Interviewer: This site on an Alphaproteobacteria helicase C-terminal domain-containing protein offers a strand edge with open backbone hydrogen bonds, flanked by greasy patches and basic side chains. How does a 63-residue minibinder satisfy all three?

The target is MDVKKIVSAYAGKNDKGQNEIDLKGLASDKAFREQAIKAVIKEVQEKDDVCVLIPAFRRDNTHLSKLINELALTLQVKTLVTGDVTNLKRVKSHPKNIMLIKQSFRTGKELQAQIDEIKAMGCTVSVFCLLAHSSAKLQSFGYQNEVKIKALVAVDEIPYI

The starting binder is ELDFDPDDWRAFFNAPDADGDRYYVALVLDPDGDPVAVYEVDDGDLREREDDDDLPRRALDAL

Co-folded model of the target and the binder:
Amino acid sequence: MDVKKIVSAYAGKNDKGQNEIDLKGLASDKAFREQAIKAVIKEVQEKDDVCVLIPAFRRDNTHLSKLINELALTLQVKTLVTGDVTNLKRVKSHPKNIMLIKQSFRTGKELQAQIDEIKAMGCTVSVFCLLAHSSAKLQSFGYQNEVKIKALVAVDEIPYI
Amino acid sequence: ELDFDPDDWRAFFNAPDADGDRYYVALVLDPDGDPVAVYEVDDGDLREREDDDDLPRRALDAL
Repeated sequence: MDVKKIVSAYAGKNDKGQNEIDLKGLASDKAFREQAIKAVIKEVQEKDDVCVLIPAFRRDNTHLSKLINELALTLQVKTLVTGDVTNLKRVKSHPKNIMLIKQSFRTGKELQAQIDEIKAMGCTVSVFCLLAHSSAKLQSFGYQNEVKIKALVAVDEIPYI
Repeated sequence: ELDFDPDDWRAFFNAPDADGDRYYVALVLDPDGDPVAVYEVDDGDLREREDDDDLPRRALDAL
């Protein structure tokens, strides 16, 4: 299944004419969740030793609960699901390589703070986003913050919108 | 299908059972890091272990 085609079905325009993805509808789409899970598993398997960290369950992200639960139940590696990445400090033993999973990327302000906190703990970090609004901004963010960052889908690369 | 307080957090990892065998568990923690619930994960299904009162503490110790 072409994941860009799935995402395009949830695309619309906001009041300013900008592309906006119905994230609630997308998270409820079983085909999308299957593709997202497959992609994260592939990223995890390409690493020798990784702890997955999912900064989720903030009030505005509760629509992702099903995807996050399905992912965490499937990964078989140490995985934290928390609204506060500093909870990683409470884990006595974990791989130093942290894979940070994000629902979406637009500006990266919150993500930058989370990366900084993880690095301050002496960990290395990579980032996998399910959705990025701009591929160019994502790559620039990765360069500026010295972090490997990938997205499953970039909205500006979807040919149907 | 975990329903939890948004201030709680969860850890998924291989924890020892009473015999020392490792099972993938879901450990739910409050903001202070105390265990709220623990489930064994079996083929993507969550199972409570009501017959193992020590599992929450053992999982926390193995976290």

Designer: Its first strand pairs with target T79 and V81. Binder W9 lies against target L80, T82, N87 and R90, while binder F12 covers target A72 and L73. Every structure here is modelled, and every effect on binding is a computed judgment rather than a measurement.

Interviewer: What does R10->A/Y24->R do to the binder?

Designer: It is a predicted gain and becomes the incumbent, the design to beat. A10 keeps the backbone pairing with target V81 but drops the hydrogen bond to target N69. Y24 bonded to the target backbone at A72, Q76 and V77; R24 does so at L75, Q76 and V77. Arginine's multiple donors plausibly suit those carbonyls, though either edit could be responsible.

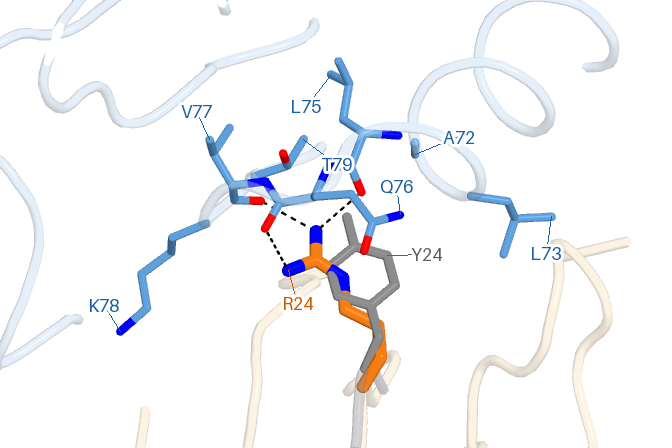
Y24->R near target L75, Q76 and V77, with the old side chain gray, the new one orange and target residues blue. Each close-up shows one of several predicted models, with close polar atoms joined by dashes; some don't hold up in repeat predictions, and the text doesn't count them.

Interviewer: And Y23->K/L60->M?

Designer: This design is more likely to bind, by the model, and takes over as incumbent. Position 23 has no lasting contact either way, and M60 only grazes target K92, so the contacts hardly explain it.

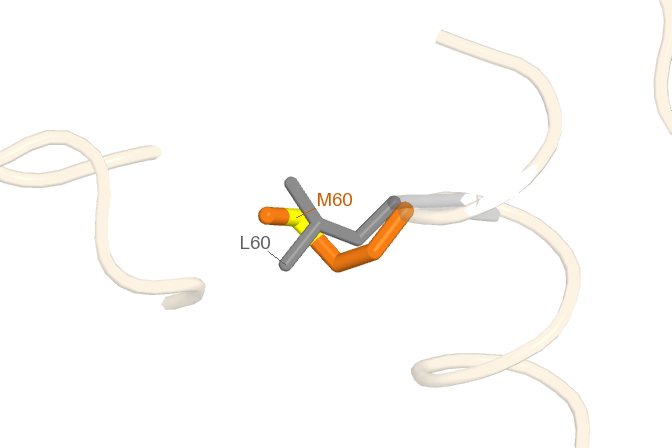
L60->M, with no target residue near enough to draw.

Interviewer: What about F12->A/F13->L/A62->G?

Designer: A large predicted loss, with no reliable placement. F12 covered target A72, L73 and T79, and F13 leaned on target K78. Removing both rings probably strips away too much hydrophobic surface, and glycine may loosen the binder's helix.

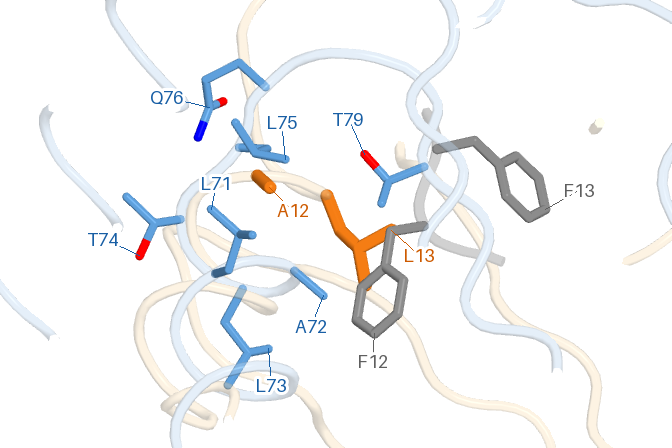
F12->A/F13->L laid onto the earlier pose, near target A72, L73 and T79.

Interviewer: How does L2->K/F4->M/A10->V fare?

Designer: Predicted affinity is about level, so the incumbent stays. M4 and V10 both reach target R58, while K2 loses a faint touch on target N69.

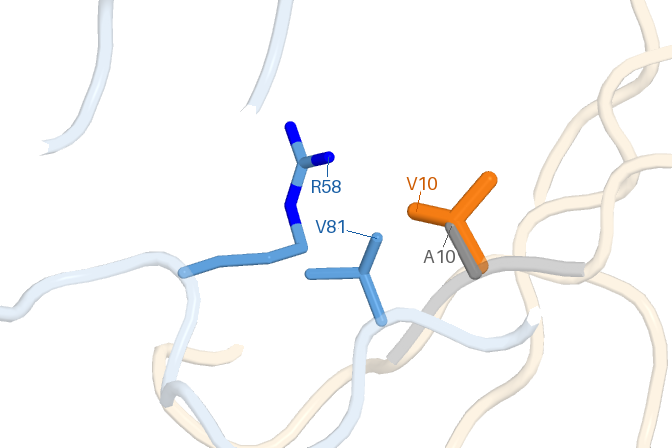
A10->V beside target R58 and V81.

Interviewer: And A10->W/M60->W?

Designer: It is expected to be a much weaker binder. W10 keeps just the backbone pairing and W60 meets target R90, but binder W9 and A11 lose target L80, and F12 loses target T79. The added bulk may unseat the strand.

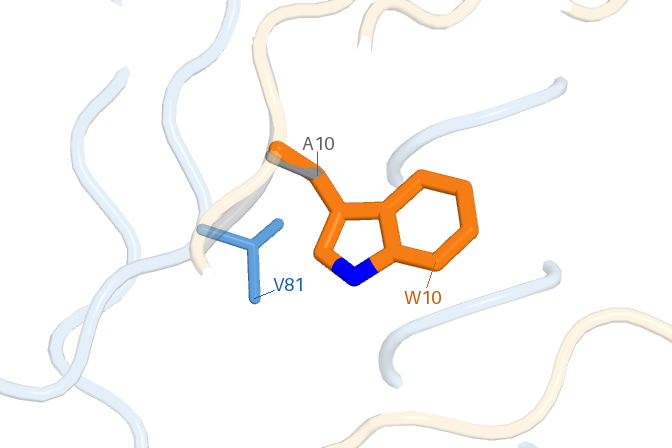
A10->W beside target V81.

Interviewer: What comes of L2->N/F12->I?

Designer: It is computed to be unfavorable. I12 still pairs with target T79 but no longer covers target A72 and L73, suggesting that isoleucine lacks the ring's reach. N2 also gives up the slight contact with target N69.

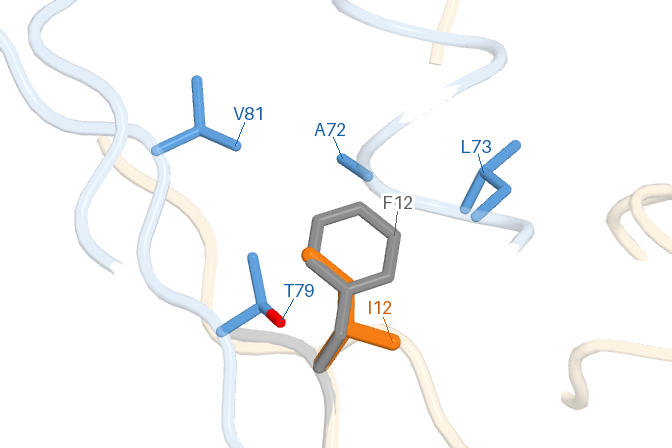
F12->I near target A72, L73, T79 and V81.

Interviewer: And A10->L/A11->D/R24->D?

Designer: The design is far less likely to bind, by the model, and finds no dependable pose. D11 puts charge where alanine touched target L80, and D24 cannot donate arginine's hydrogen bonds to the target backbone. Either could be costly.

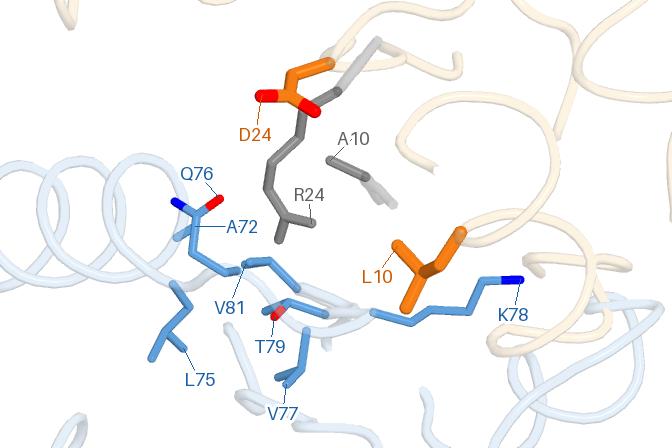
R24->D/A10->L laid onto the earlier pose, near target L75, Q76, V77 and V81.

Interviewer: How about L2->M/A11->H/P31->G?

Designer: That is expected to reduce affinity sharply, and the placement becomes uncertain. Histidine may crowd target L80, while glycine may slacken the binder loop whose backbone bonded to target R90.

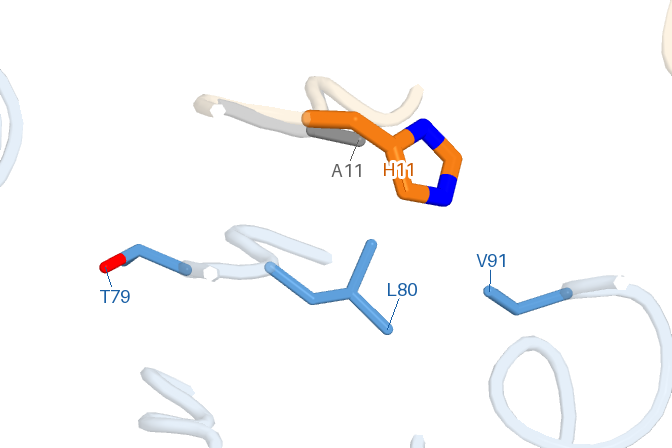
A11->H near target T79, L80 and V91.

Interviewer: What follows from F12->W/G33->S/L63->A?

Designer: A steep predicted loss, without a trustworthy pose. Tryptophan may overfill the space by target A72 and L73, and alanine offers target V91 less than leucine did. Serine may also strain the loop beside target R90.

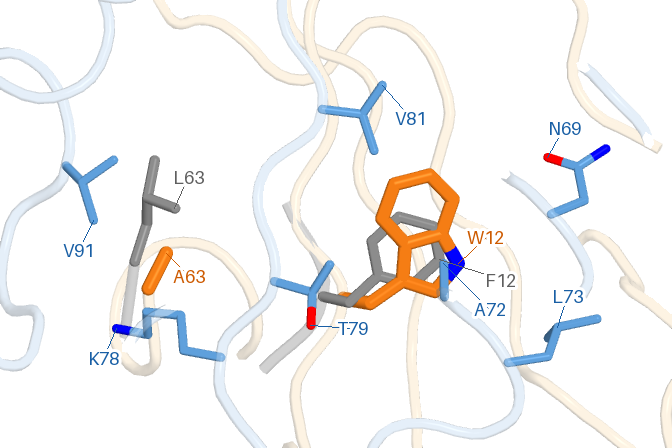
F12->W/L63->A near target A72, L73, K78 and V91.

Interviewer: And A10->V/F13->Y?

Designer: The computed effect is neutral, so neither edit is kept. V10 preserves the pairing with target V81, and tyrosine rests on target K78 as phenylalanine did.

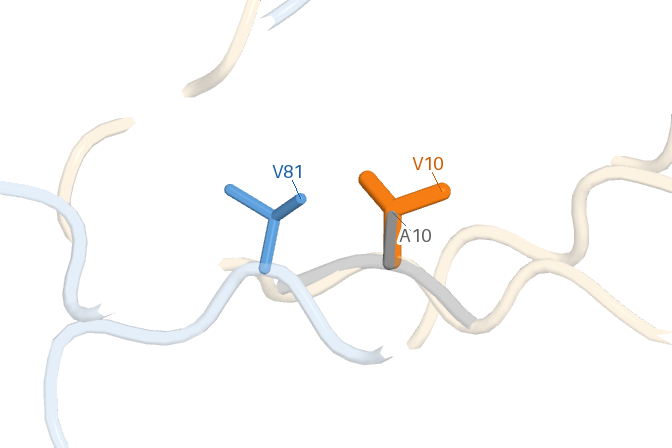
A10->V next to target V81.

Interviewer: What does P31->D/G33->M bring?

Designer: No real change in expected affinity, and the incumbent stands. D31 adds a salt bridge to target R90 and M33 lies against it, but binder W9 loses that same arginine. The new contacts may merely replace old ones.

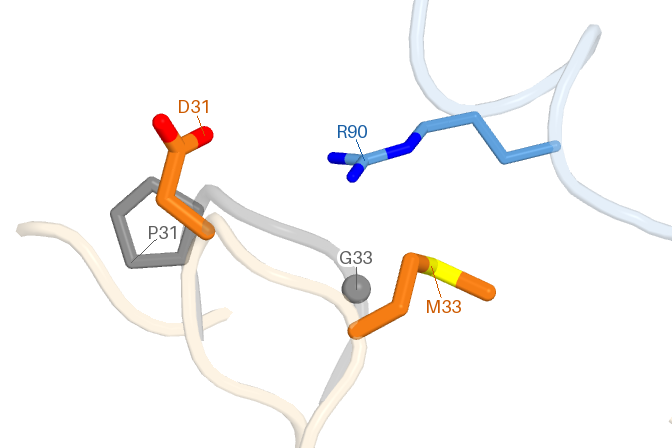
P31->D/G33->M around target R90.

Interviewer: And F13->M/D32->N?

Designer: It is about as likely to bind, by the model, and is set aside. M13 still meets target K78, and N32 keeps the backbone bond to target R90. Neither the ring nor the charge appears essential.

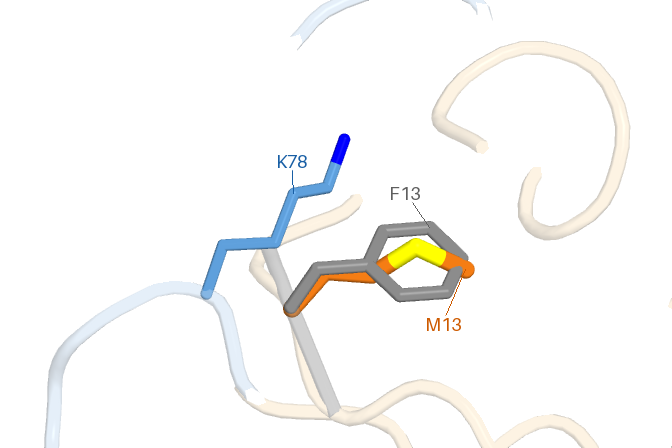
F13->M beside target K78.

Interviewer: How does A10->M/L46->V compare?

Designer: It is a predicted tie, leaving the incumbent in place. M10 adds side-chain contact with target V81, and the smaller V46 still reaches target L73.

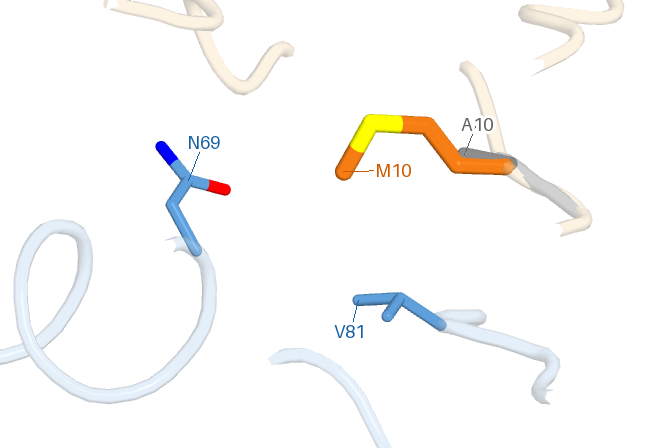
A10->M near target N69 and V81.

Interviewer: What about F4->I/D42->E/L63->T?

Designer: This is expected to enhance affinity, and it becomes the incumbent. I4 settles against target F57, where F4 had no stable partner. T63 retains leucine's contacts with target K78 and V91, and still hydrogen-bonds to the target K92 backbone. Position 42 stays out of contact. Binder W9 gains target V91 and F12 regains target V81, though P31 loses target R90. Better hydrophobic packing is a plausible cause, but no edit is isolated.

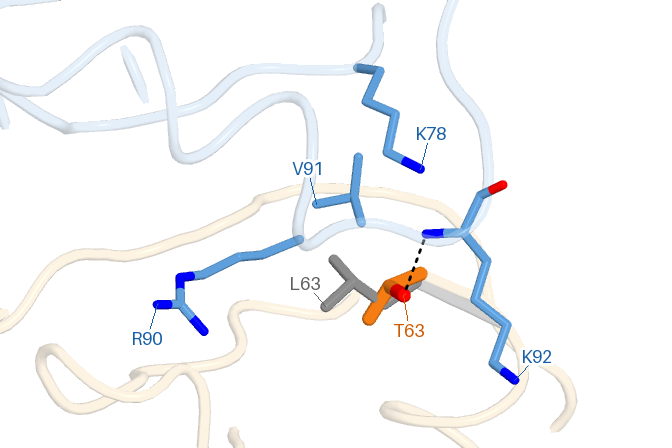
L63->T among target K78, R90, V91 and K92.

Interviewer: And D5->G/P16->R/T63->L?

Designer: It is computed to be strongly unfavorable. L63 keeps target V91 and K92 but loses the bond to target K78, and binder W9 slips off target L80 and T82. Positions 5 and 16 have no steady contacts. Earlier incumbents carried L63, so I suspect altered backbone flexibility from the other edits.

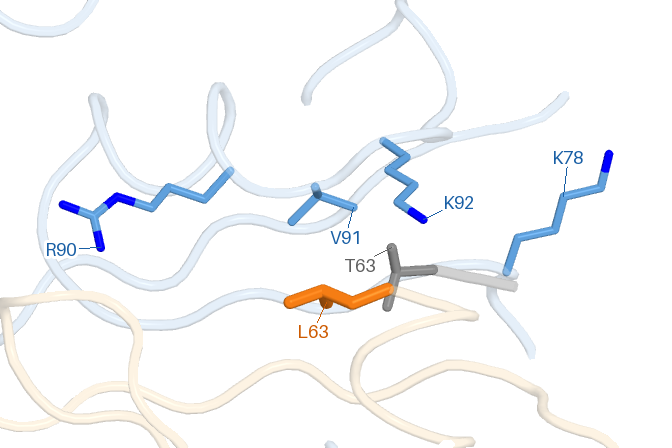
T63->L near target K78, R90, V91 and K92.

Interviewer: What happens with D5->G/E40->T/E48->D?

Designer: A large predicted loss, although none of these positions holds the target before or after. Elsewhere, binder F13 loses target K78, R24 its bond to target Q76, and T63 its contact with target V91. Both designs with G5 fare badly, hinting that D5 supports the binder's shape.

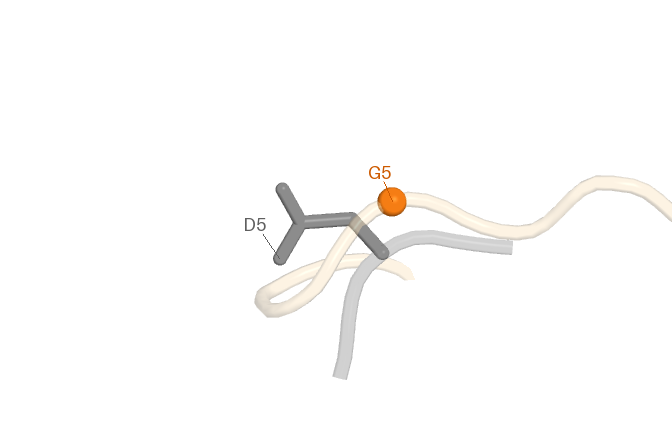
D5->G, with no target residue within drawing range.

Interviewer: And E1->R/D32->T/D61->Y?

Designer: It is much less likely to bind, by the model, with no convincing pose. E1 lay against target N69, D32 bonded through its backbone to target R90, and D61 brushed target K92. Removing three acids and adding arginine probably suits this basic surface poorly.

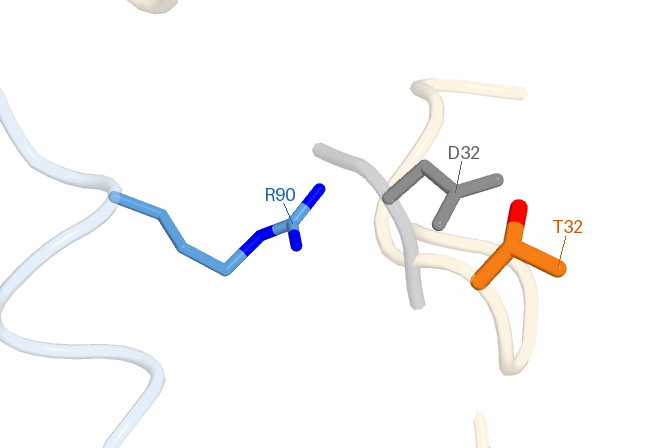
D32->T beside target R90.

Interviewer: What of E1->W/I4->L/V41->P?

Designer: It is expected to be a far weaker binder, and its position is unresolved. The replaced residues touched target N69, F57 and L73, respectively. Proline removes a backbone donor from a binder strand and may disrupt the sheet, though the other edits could contribute.

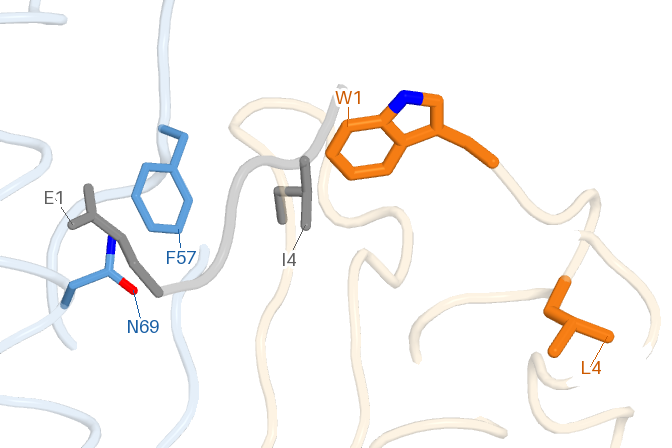
E1->W/I4->L laid onto the earlier pose, near target F57 and N69.

Interviewer: Which design comes out best overall?

Designer: The one carrying F4->I/R10->A/Y23->K/Y24->R/D42->E/L60->M/L63->T. It is expected to be a much stronger binder than the start, and its interface is modelled with confidence.

Its sequence is ELDIDPDDWAAFFNAPDADGDRKRVALVLDPDGDPVAVYEVEDGDLREREDDDDLPRRAMDAT

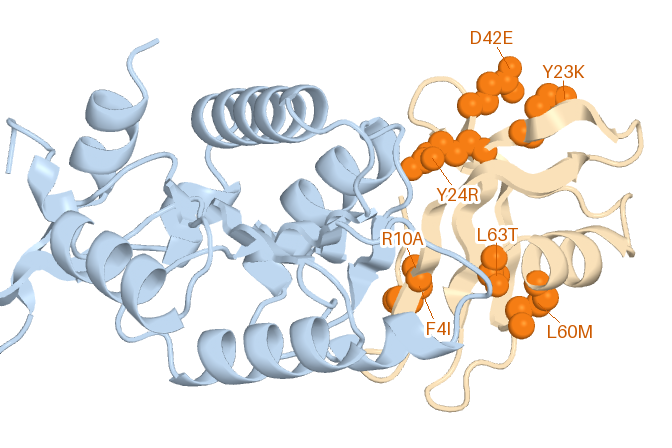
The final complex, with the target pale blue, the binder pale orange and side chains that differ from the start as orange spheres.

Interviewer: So what does this target want from a binder?

Designer: The predictions favor a strand paired with target T79 and V81 through binder positions 12 and 10. It carries W9 over target L80 and its neighbors, a small A11, and phenylalanine at 12 against target A72 and V81. Around it, they favor R24 donating to the target backbone from L75 to V77, I4 on target F57, hydrophobic residues at 41 and 46 on target L73, a loop backbone bond from 32 to target R90, and T63 by target V91 and K92. Position 10 accepts alanine, valine or methionine, and 13 accepts phenylalanine, tyrosine or methionine.

They argue against replacing F12, putting bulk or charge at 11, an acid at 24, tryptophans at 10 and 60 together, glycine at 5, proline at 41, or shedding several acids at once. Those edits all came in combinations, so each warning remains an inference.